Client: The target is a bacterial TolC family protein: MVTPQGIENRLVALSKEVDESHQFLESAEYKYHTAKASYEIAIAQARLSFAGEKFRVQDVQDQALLICKDKYEALNVAEATVKAARANATRIRTQVDIARSIGTSVRASLEM
The starting minibinder is: DRRRRRRIREYLLEAIEQYDQESQEEIDELQEYLDELERRNKGNGDPESMAYIKEARQLLDDFKEMIRKFRKIFKELLKIIF

Folding the sequences together gives this model.
Amino acid sequence: MVTPQGIENRLVALSKEVDESHQFLESAEYKYHTAKASYEIAIAQARLSFAGEKFRVQDVQDQALLICKDKYEALNVAEATVKAARANATRIRTQVDIARSIGTSVRASLEM
Amino acid sequence: DRRRRRRIREYLLEAIEQYDQESQEEIDELQEYLDELERRNKGNGDPESMAYIKEARQLLDDFKEMIRKFRKIFKELLKIIF
Repeated sequence: MVTPQGIENRLVALSKEVDESHQFLESAEYKYHTAKASYEIAIAQARLSFAGEKFRVQDVQDQALLICKDKYEALNVAEATVKAARANATRIRTQVDIARSIGTSVRASLEM
Repeated sequence: DRRRRRRIREYLLEAIEQYDQESQEEIDELQEYLDELERRNKGNGDPESMAYIKEARQLLDDFKEMIRKFRKIFKELLKIIF
């Protein structure tokens, strides 16, 4: 079914894929921001556990990171997922742009 | 007009090939990043984080298939129309 109607059906499918990619991206961004907020609260609490002590700033930062290791890694994973979701959404939109250019060029060629 | 139509076809074919190349490079970079994160979280990873890595990999696999379908359909169409 490689016809002009087949191209239109593919463009409709691309529109659905755009919507789905944005829904996934929004979910990934929400999870990333939630993980970031959770990490920032935890790291602040860990740093406060050294309040009133005479530690070097770097030593406090290192110990707080070790205390919050799991949340730090969860944040890294959430960020990677956002990066993958953004790449997918961007490339789907580029497909739409290319498909539009082809349609315009085909229509212009037929009017000659 | 034949020269103009041939230039339009070549431009669109090049755009499709550039899209394919750029997309493959981006997918390869993201797969390497996910591989590193998976190694660092093996055995110590939060189960939810490992599930998220699996979801991102599935997204990239689906992305590869989508690129193949797009390339095939539109390159074939351009051969027929132009």

Consultant: Every structure and outcome here is a computed prediction, not a measurement.

Client: In the first round, what happens when the binder's Arg4 goes to Phe?

Consultant: Arg4 only grazes the target's Met112. The mutation is a predicted loss against the starting design, our reference. The variant has no reliable placement, and so marginal a contact does not explain why.

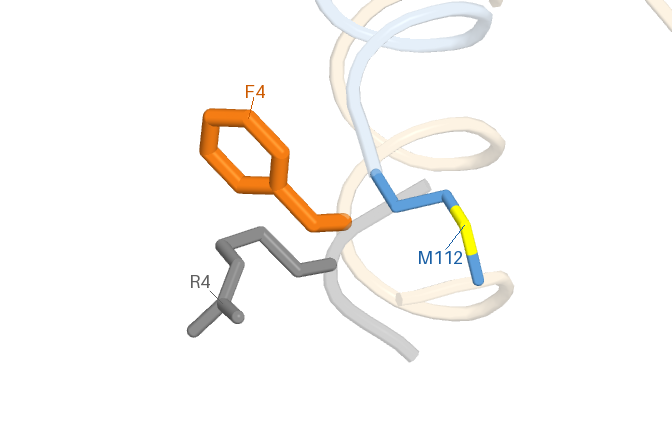
Arg4 to Phe near target Met112, with the old side chain gray, the new one orange and target residues blue. Dashes in these pictures mark polar contacts in a single prediction; the description keeps to bonds found in a majority of the models.

Client: What about Arg40 to Ala?

Consultant: Arg40, in the binder's first helix, forms a salt bridge with target Glu73. Predicted binding is weaker. No clear binding mode emerges, plausibly because alanine cannot pair with that negative charge.

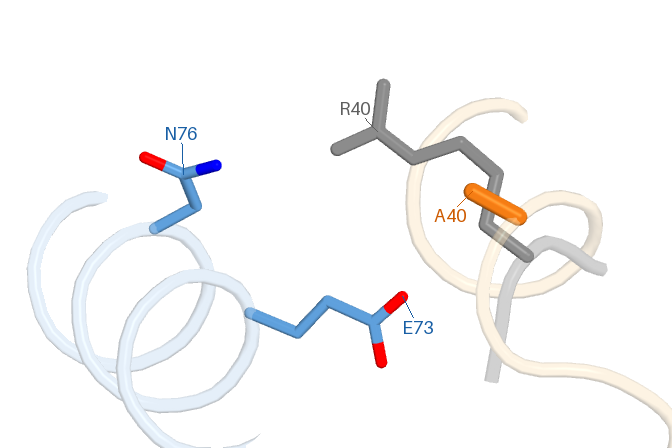
Arg40 to Ala, with target Glu73 and Asn76.

Client: And Ile53 to Phe together with Phe70 to Leu?

Consultant: Both lie in the second helix, Ile53 against target Val77 and Phe70 against target Gln95 and Ile98. The pair is inferior by the score. Its placement is uncertain; one mutation may crowd the interface or the other leave a gap, but neither is tested alone.

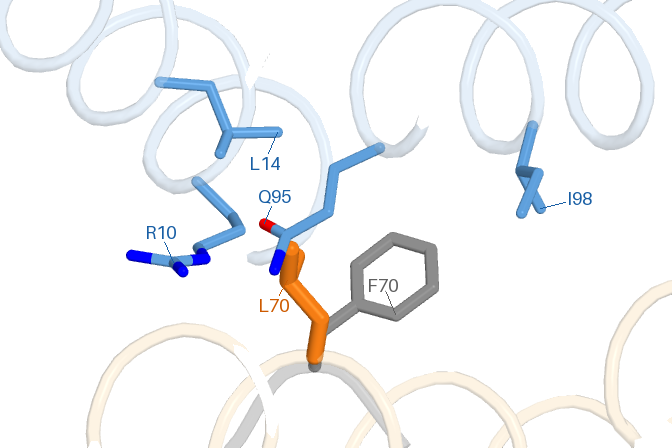
Phe70 to Leu, laid onto the reference pose, with target Arg10, Leu14, Gln95 and Ile98.

Client: How does Leu59 to His fare?

Consultant: Leu59, in the second helix, nestles among the target's Phe24, Ala84, Ala85 and Asn88. The modelled interface deteriorates. New contacts cannot be assigned, but a polar ring probably suits this largely nonpolar patch poorly.

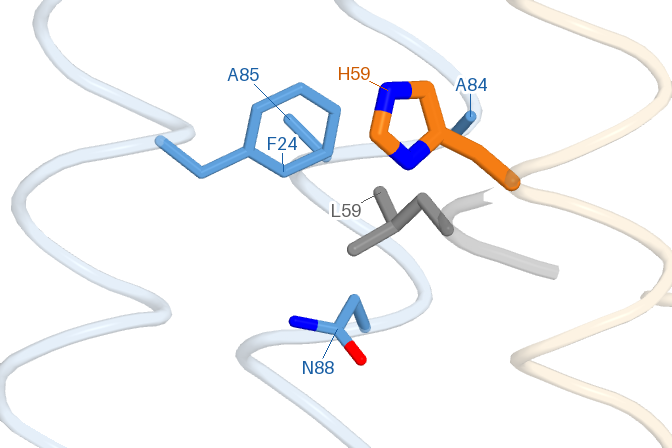
Leu59 to His, with target Phe24, Ala84, Ala85 and Asn88.

Client: Suppose Glu26 goes to Ala and Tyr52 to His?

Consultant: Glu26, in the first helix, touches target Ala87 and forms a salt bridge with Arg91. Tyr52, in the second, covers target Lys31, Val77, Ala78 and Thr81. Together the mutations are predicted to be harmless but no improvement, so the reference stays.

The binder shifts: Ala26 has no steady partner, and His52 meets target Thr34 and Ala35. Binder Tyr19 trades target Thr94 and Gln95 for a hydrogen bond to Asn88, while binder Tyr33 and Leu34 reach target Val77. These new contacts may offset the lost ones.

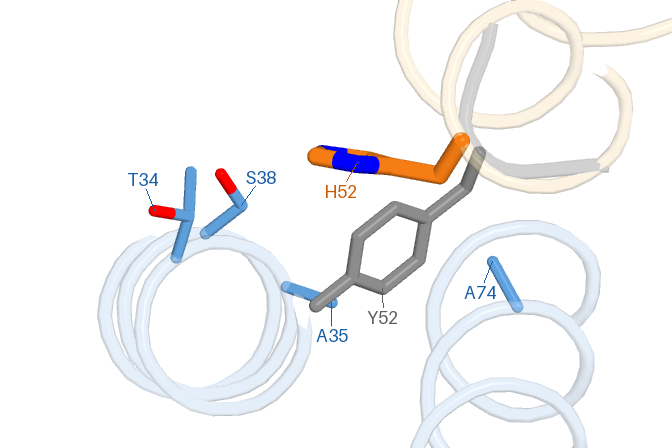
Tyr52 to His, with the old binder laid onto the new pose beside target Thr34, Ala35, Ser38 and Ala74.

Client: What of Glu26 to Asp with Leu30 to Ile?

Consultant: Glu26 pairs with target Arg91, and Leu30, a helical turn along, rests on target Ala84. This round brings a predicted loss, with no dependable pose. Aspartate has less reach and isoleucine branches close to the backbone, so either could disturb the fit or the helix.

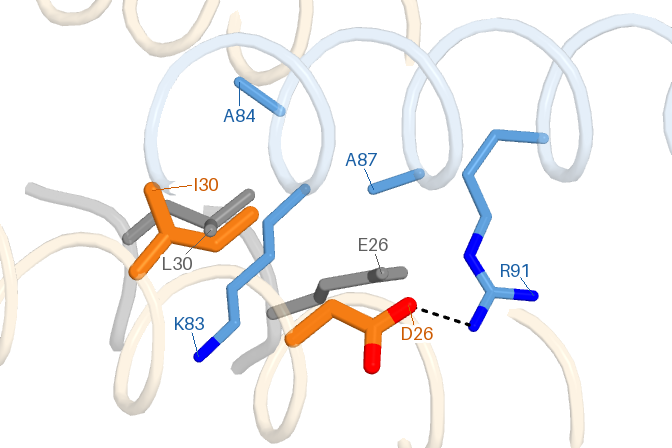
Glu26 to Asp and Leu30 to Ile, with target Lys83, Ala84, Ala87 and Arg91.

Client: What does Arg40 to Lys do?

Consultant: It keeps a positive charge on the residue that pairs with target Glu73. The mutation is predicted to be harmful. The binder's position becomes unclear, suggesting that arginine's reach or its broad hydrogen-bonding tip matters beyond charge.

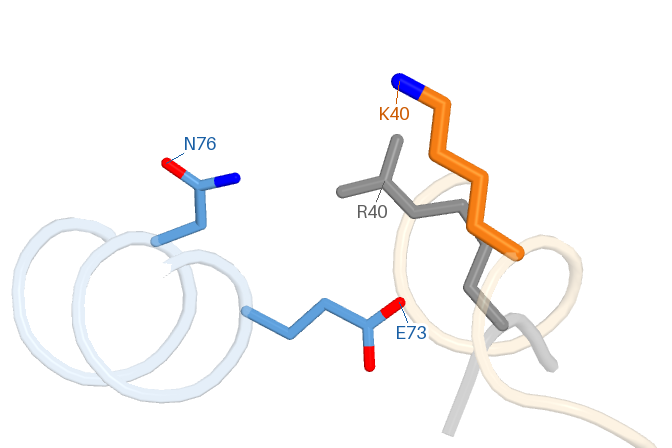
Arg40 to Lys, with target Glu73 and Asn76.

Client: And Leu37 to Phe plus Arg40 to Tyr?

Consultant: These first-helix neighbours contact target Asn76 and Glu73, respectively. Predicted binding is weaker, and the arrangement is unresolved. Losing the salt bridge would fit the other Arg40 results, though the bulk of the rings could contribute.

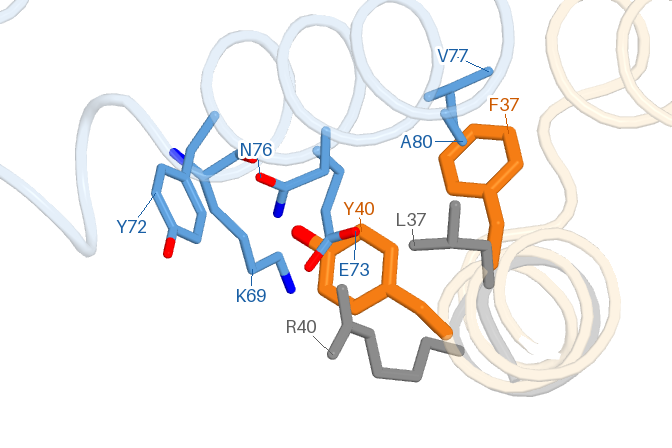
Leu37 to Phe and Arg40 to Tyr, laid onto the reference pose near target Tyr72, Glu73, Asn76 and Val77.

Client: How about Arg40 to Lys combined with Ile81 to Leu?

Consultant: Arg40 pairs with target Glu73, while Ile81, at the end of the second helix, leans on target Val106. The combination is inferior by the score and cannot be placed reliably. Lysine alone is already a predicted loss, so leucine's effect is unknown.

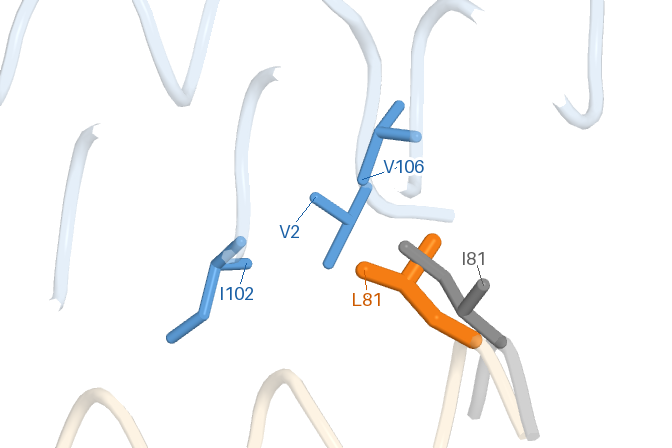
Ile81 to Leu, with target Val2, Ile102 and Val106.

Client: What if Ile81 goes to Asn?

Consultant: That puts a polar amide where isoleucine meets target Val106. The modelled interface deteriorates. No trustworthy pose remains, perhaps because valine's side chain offers no hydrogen bonds to replace those asparagine makes with water.

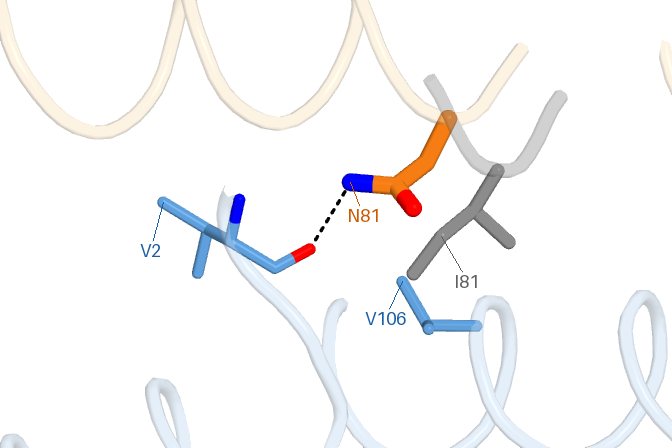
Ile81 to Asn, with target Val2 and Val106.

Client: And Glu48 to Gln?

Consultant: Glu48, in the second helix, has no consistent contact with the target. The result is a predicted loss and an uncertain placement, which the contacts do not explain.

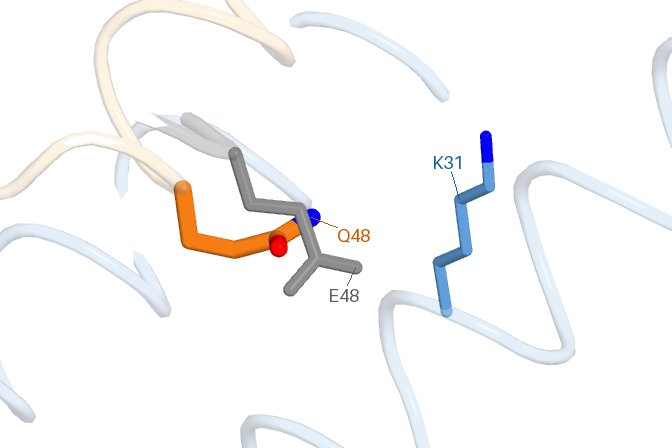
Glu48 to Gln, with target Lys31.

Client: What comes of Leu59 to Lys?

Consultant: This replaces the leucine lying against target Phe24, Ala84, Ala85 and Asn88. Predicted binding is far weaker. The binder finds no convincing position, probably because burying a charge in this patch is costly.

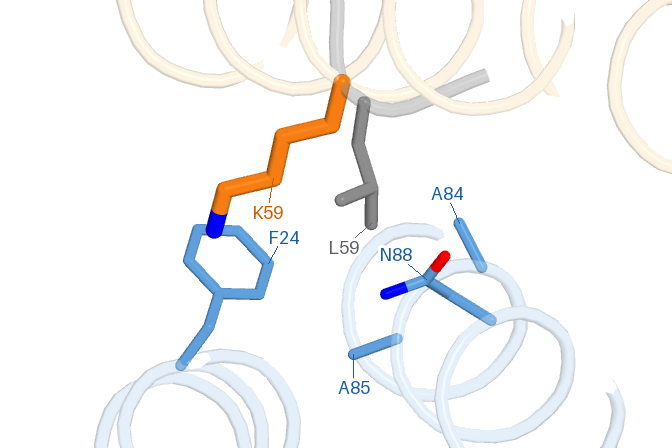
Leu59 to Lys, laid onto the reference pose, with target Phe24, Ala84, Ala85 and Asn88.

Client: How does Glu48 to Met compare with the reference?

Consultant: Here the glutamate without a steady target partner becomes nonpolar. That is predicted to be harmful, and the pose is doubtful. Both replacements remove a negative charge, hinting at an electrostatic role, but no contact confirms it.

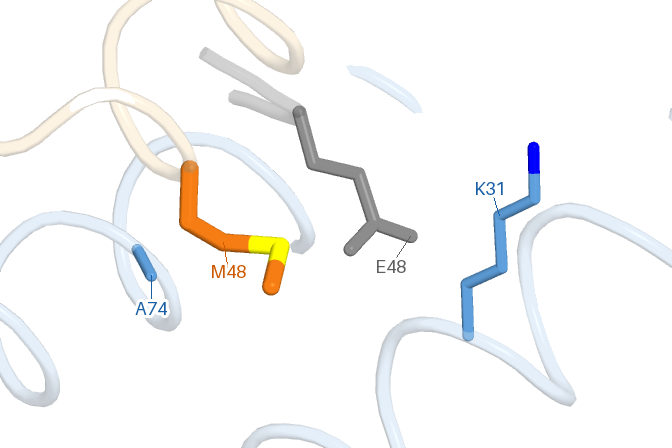
Glu48 to Met, with target Lys31 and Ala74.

Client: What about Leu37 to Glu?

Consultant: Leu37 lies against target Asn76. The variant is inferior by the score, with no well-defined binding mode. Glutamate gives up nonpolar surface and may be repelled by the target's nearby Glu73.

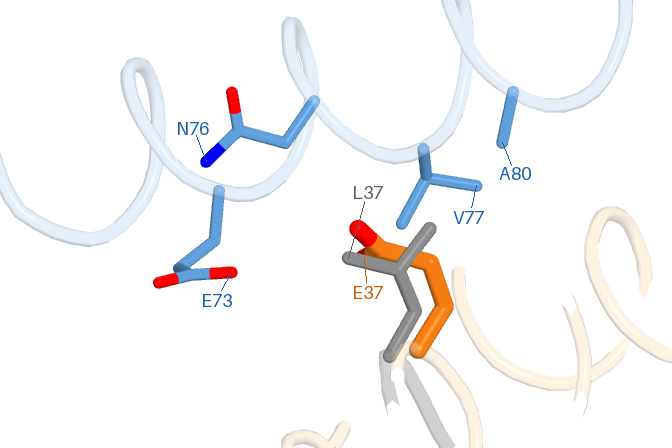
Leu37 to Glu, laid onto the reference pose, with target Glu73, Asn76, Val77 and Ala80.

Client: And Leu12 to Phe with Phe74 to Met?

Consultant: Leu12, in the first helix, and Phe74, in the second, both touch target Ile102, and Phe74 also meets target Ala99. This is a large predicted gain, and the variant becomes the reference.

Phe12 spreads over target Ser101, Ile102 and Ser105, Met74 reaches target Arg10, and binder Ile81 picks up target Ile7. The broad ring may cover the target helix more fully while flexible methionine adapts nearby, but neither mutation can be credited alone.

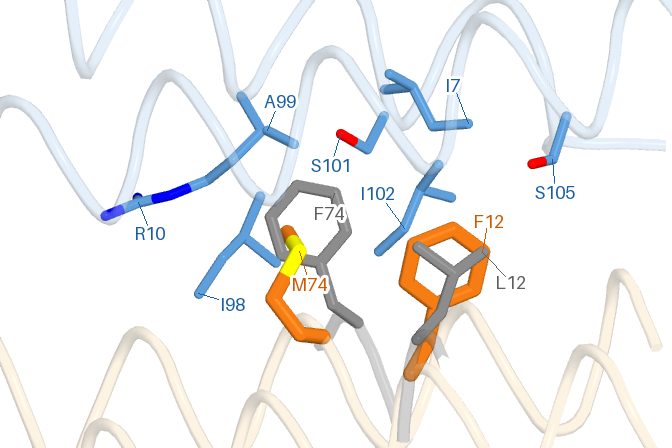
Leu12 to Phe and Phe74 to Met, with target Ile7, Arg10, Ala99, Ser101, Ile102 and Ser105.

Client: What does Leu59 to Lys do in this reference?

Consultant: Leu59 still sits among target Phe24, Ala84, Ala85 and Asn88. The modelled interface deteriorates sharply, and the mutation is dropped. Placement is again unreliable, suggesting that better packing elsewhere cannot pay for a buried charge.

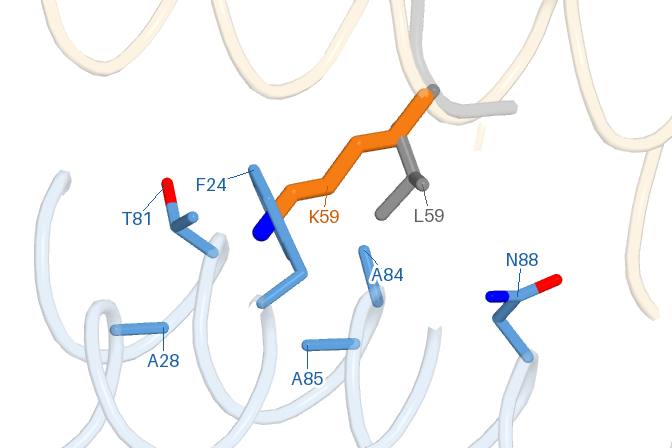
Leu59 to Lys, laid onto the reference pose, with target Phe24, Ala28, Thr81, Ala84, Ala85 and Asn88.

Client: How about Tyr52 to Met?

Consultant: Tyr52 contacts target Lys31, Val77, Ala78 and Thr81. Predicted binding is much stronger, making this the new reference.

Met52 keeps those partners except Val77, which binder Ser49 now touches. Binder Asn41 and Ile81 lose their packing against target Glu73 and Ile7, respectively. A flexible, nonpolar chain may fit here more easily than a rigid ring, though the contacts alone do not explain so large a gain.

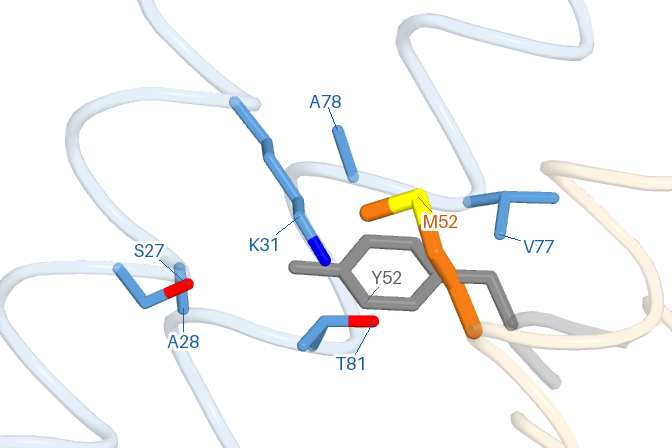
Tyr52 to Met, with target Lys31, Val77, Ala78 and Thr81.

Client: And Tyr19 to Val with Phe82 to Met?

Consultant: Tyr19, in the first helix, lies along target Arg91, Thr94, Gln95 and Ile98, hydrogen bonding to Gln95 and the Arg91 backbone. Phe82, at the binder's tail, covers target Ser105 and Val106. The pair is a predicted loss, so the reference stands.

The binder adopts a different pose, with Val19 touching only target Arg91 and Met82 holding no stable contact. Valine lacks tyrosine's reach and hydroxyl, a plausible cause, but losing the terminal ring may matter too.

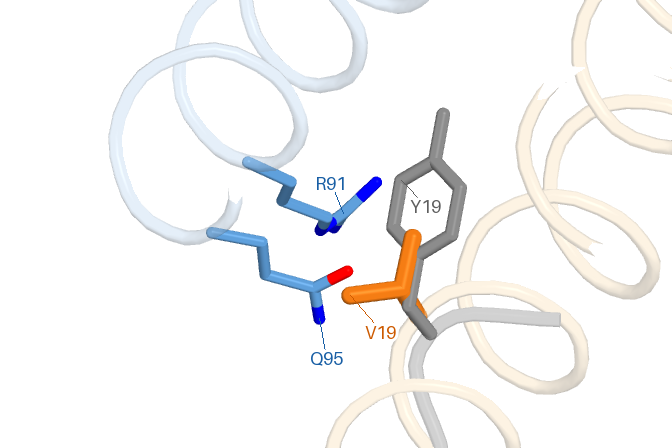
Tyr19 to Val, with the old binder laid onto the new pose beside target Arg91 and Gln95.

Client: Which design is best overall?

Consultant: The one carrying Leu12 to Phe, Tyr52 to Met and Phe74 to Met, far superior to the start by the score: DRRRRRRIREYFLEAIEQYDQESQEEIDELQEYLDELERRNKGNGDPESMAMIKEARQLLDDFKEMIRKFRKIMKELLKIIF

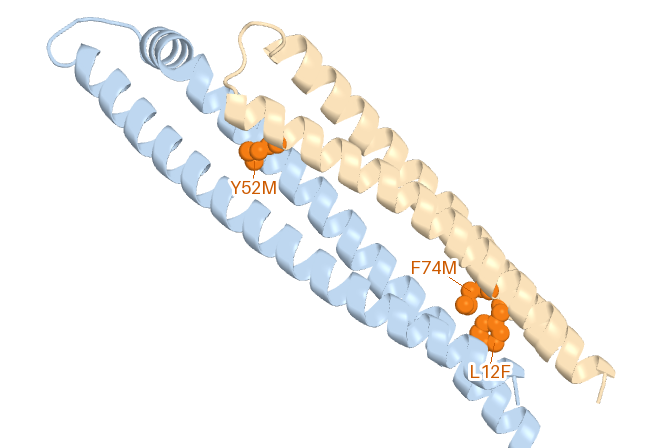
The final complex, with the target pale blue, the binder pale orange and the mutated side chains as orange spheres.

Client: What does this target want from a binder?

Consultant: The predictions favor two helices presenting a long, mostly nonpolar face. On the binder, that means Phe12 and Met74 together, near target Ile102 and Arg10, flexible Met52 against target Lys31, Ala78 and Thr81, and nonpolar Leu59 beside target Phe24. They also favor keeping Arg40 opposite target Glu73, hydrophobic Leu37 and Ile81, and, for unclear reasons, Glu48. Support for hydrogen-bonding Tyr19 and aromatic Phe70 and Phe82 is less direct, since each changes only alongside another residue.

The predictions argue most strongly against a positive charge at binder position 59. They also disfavor histidine there, an acid at 37, a polar amide at 81, phenylalanine at 4, and replacing Arg40, even with lysine.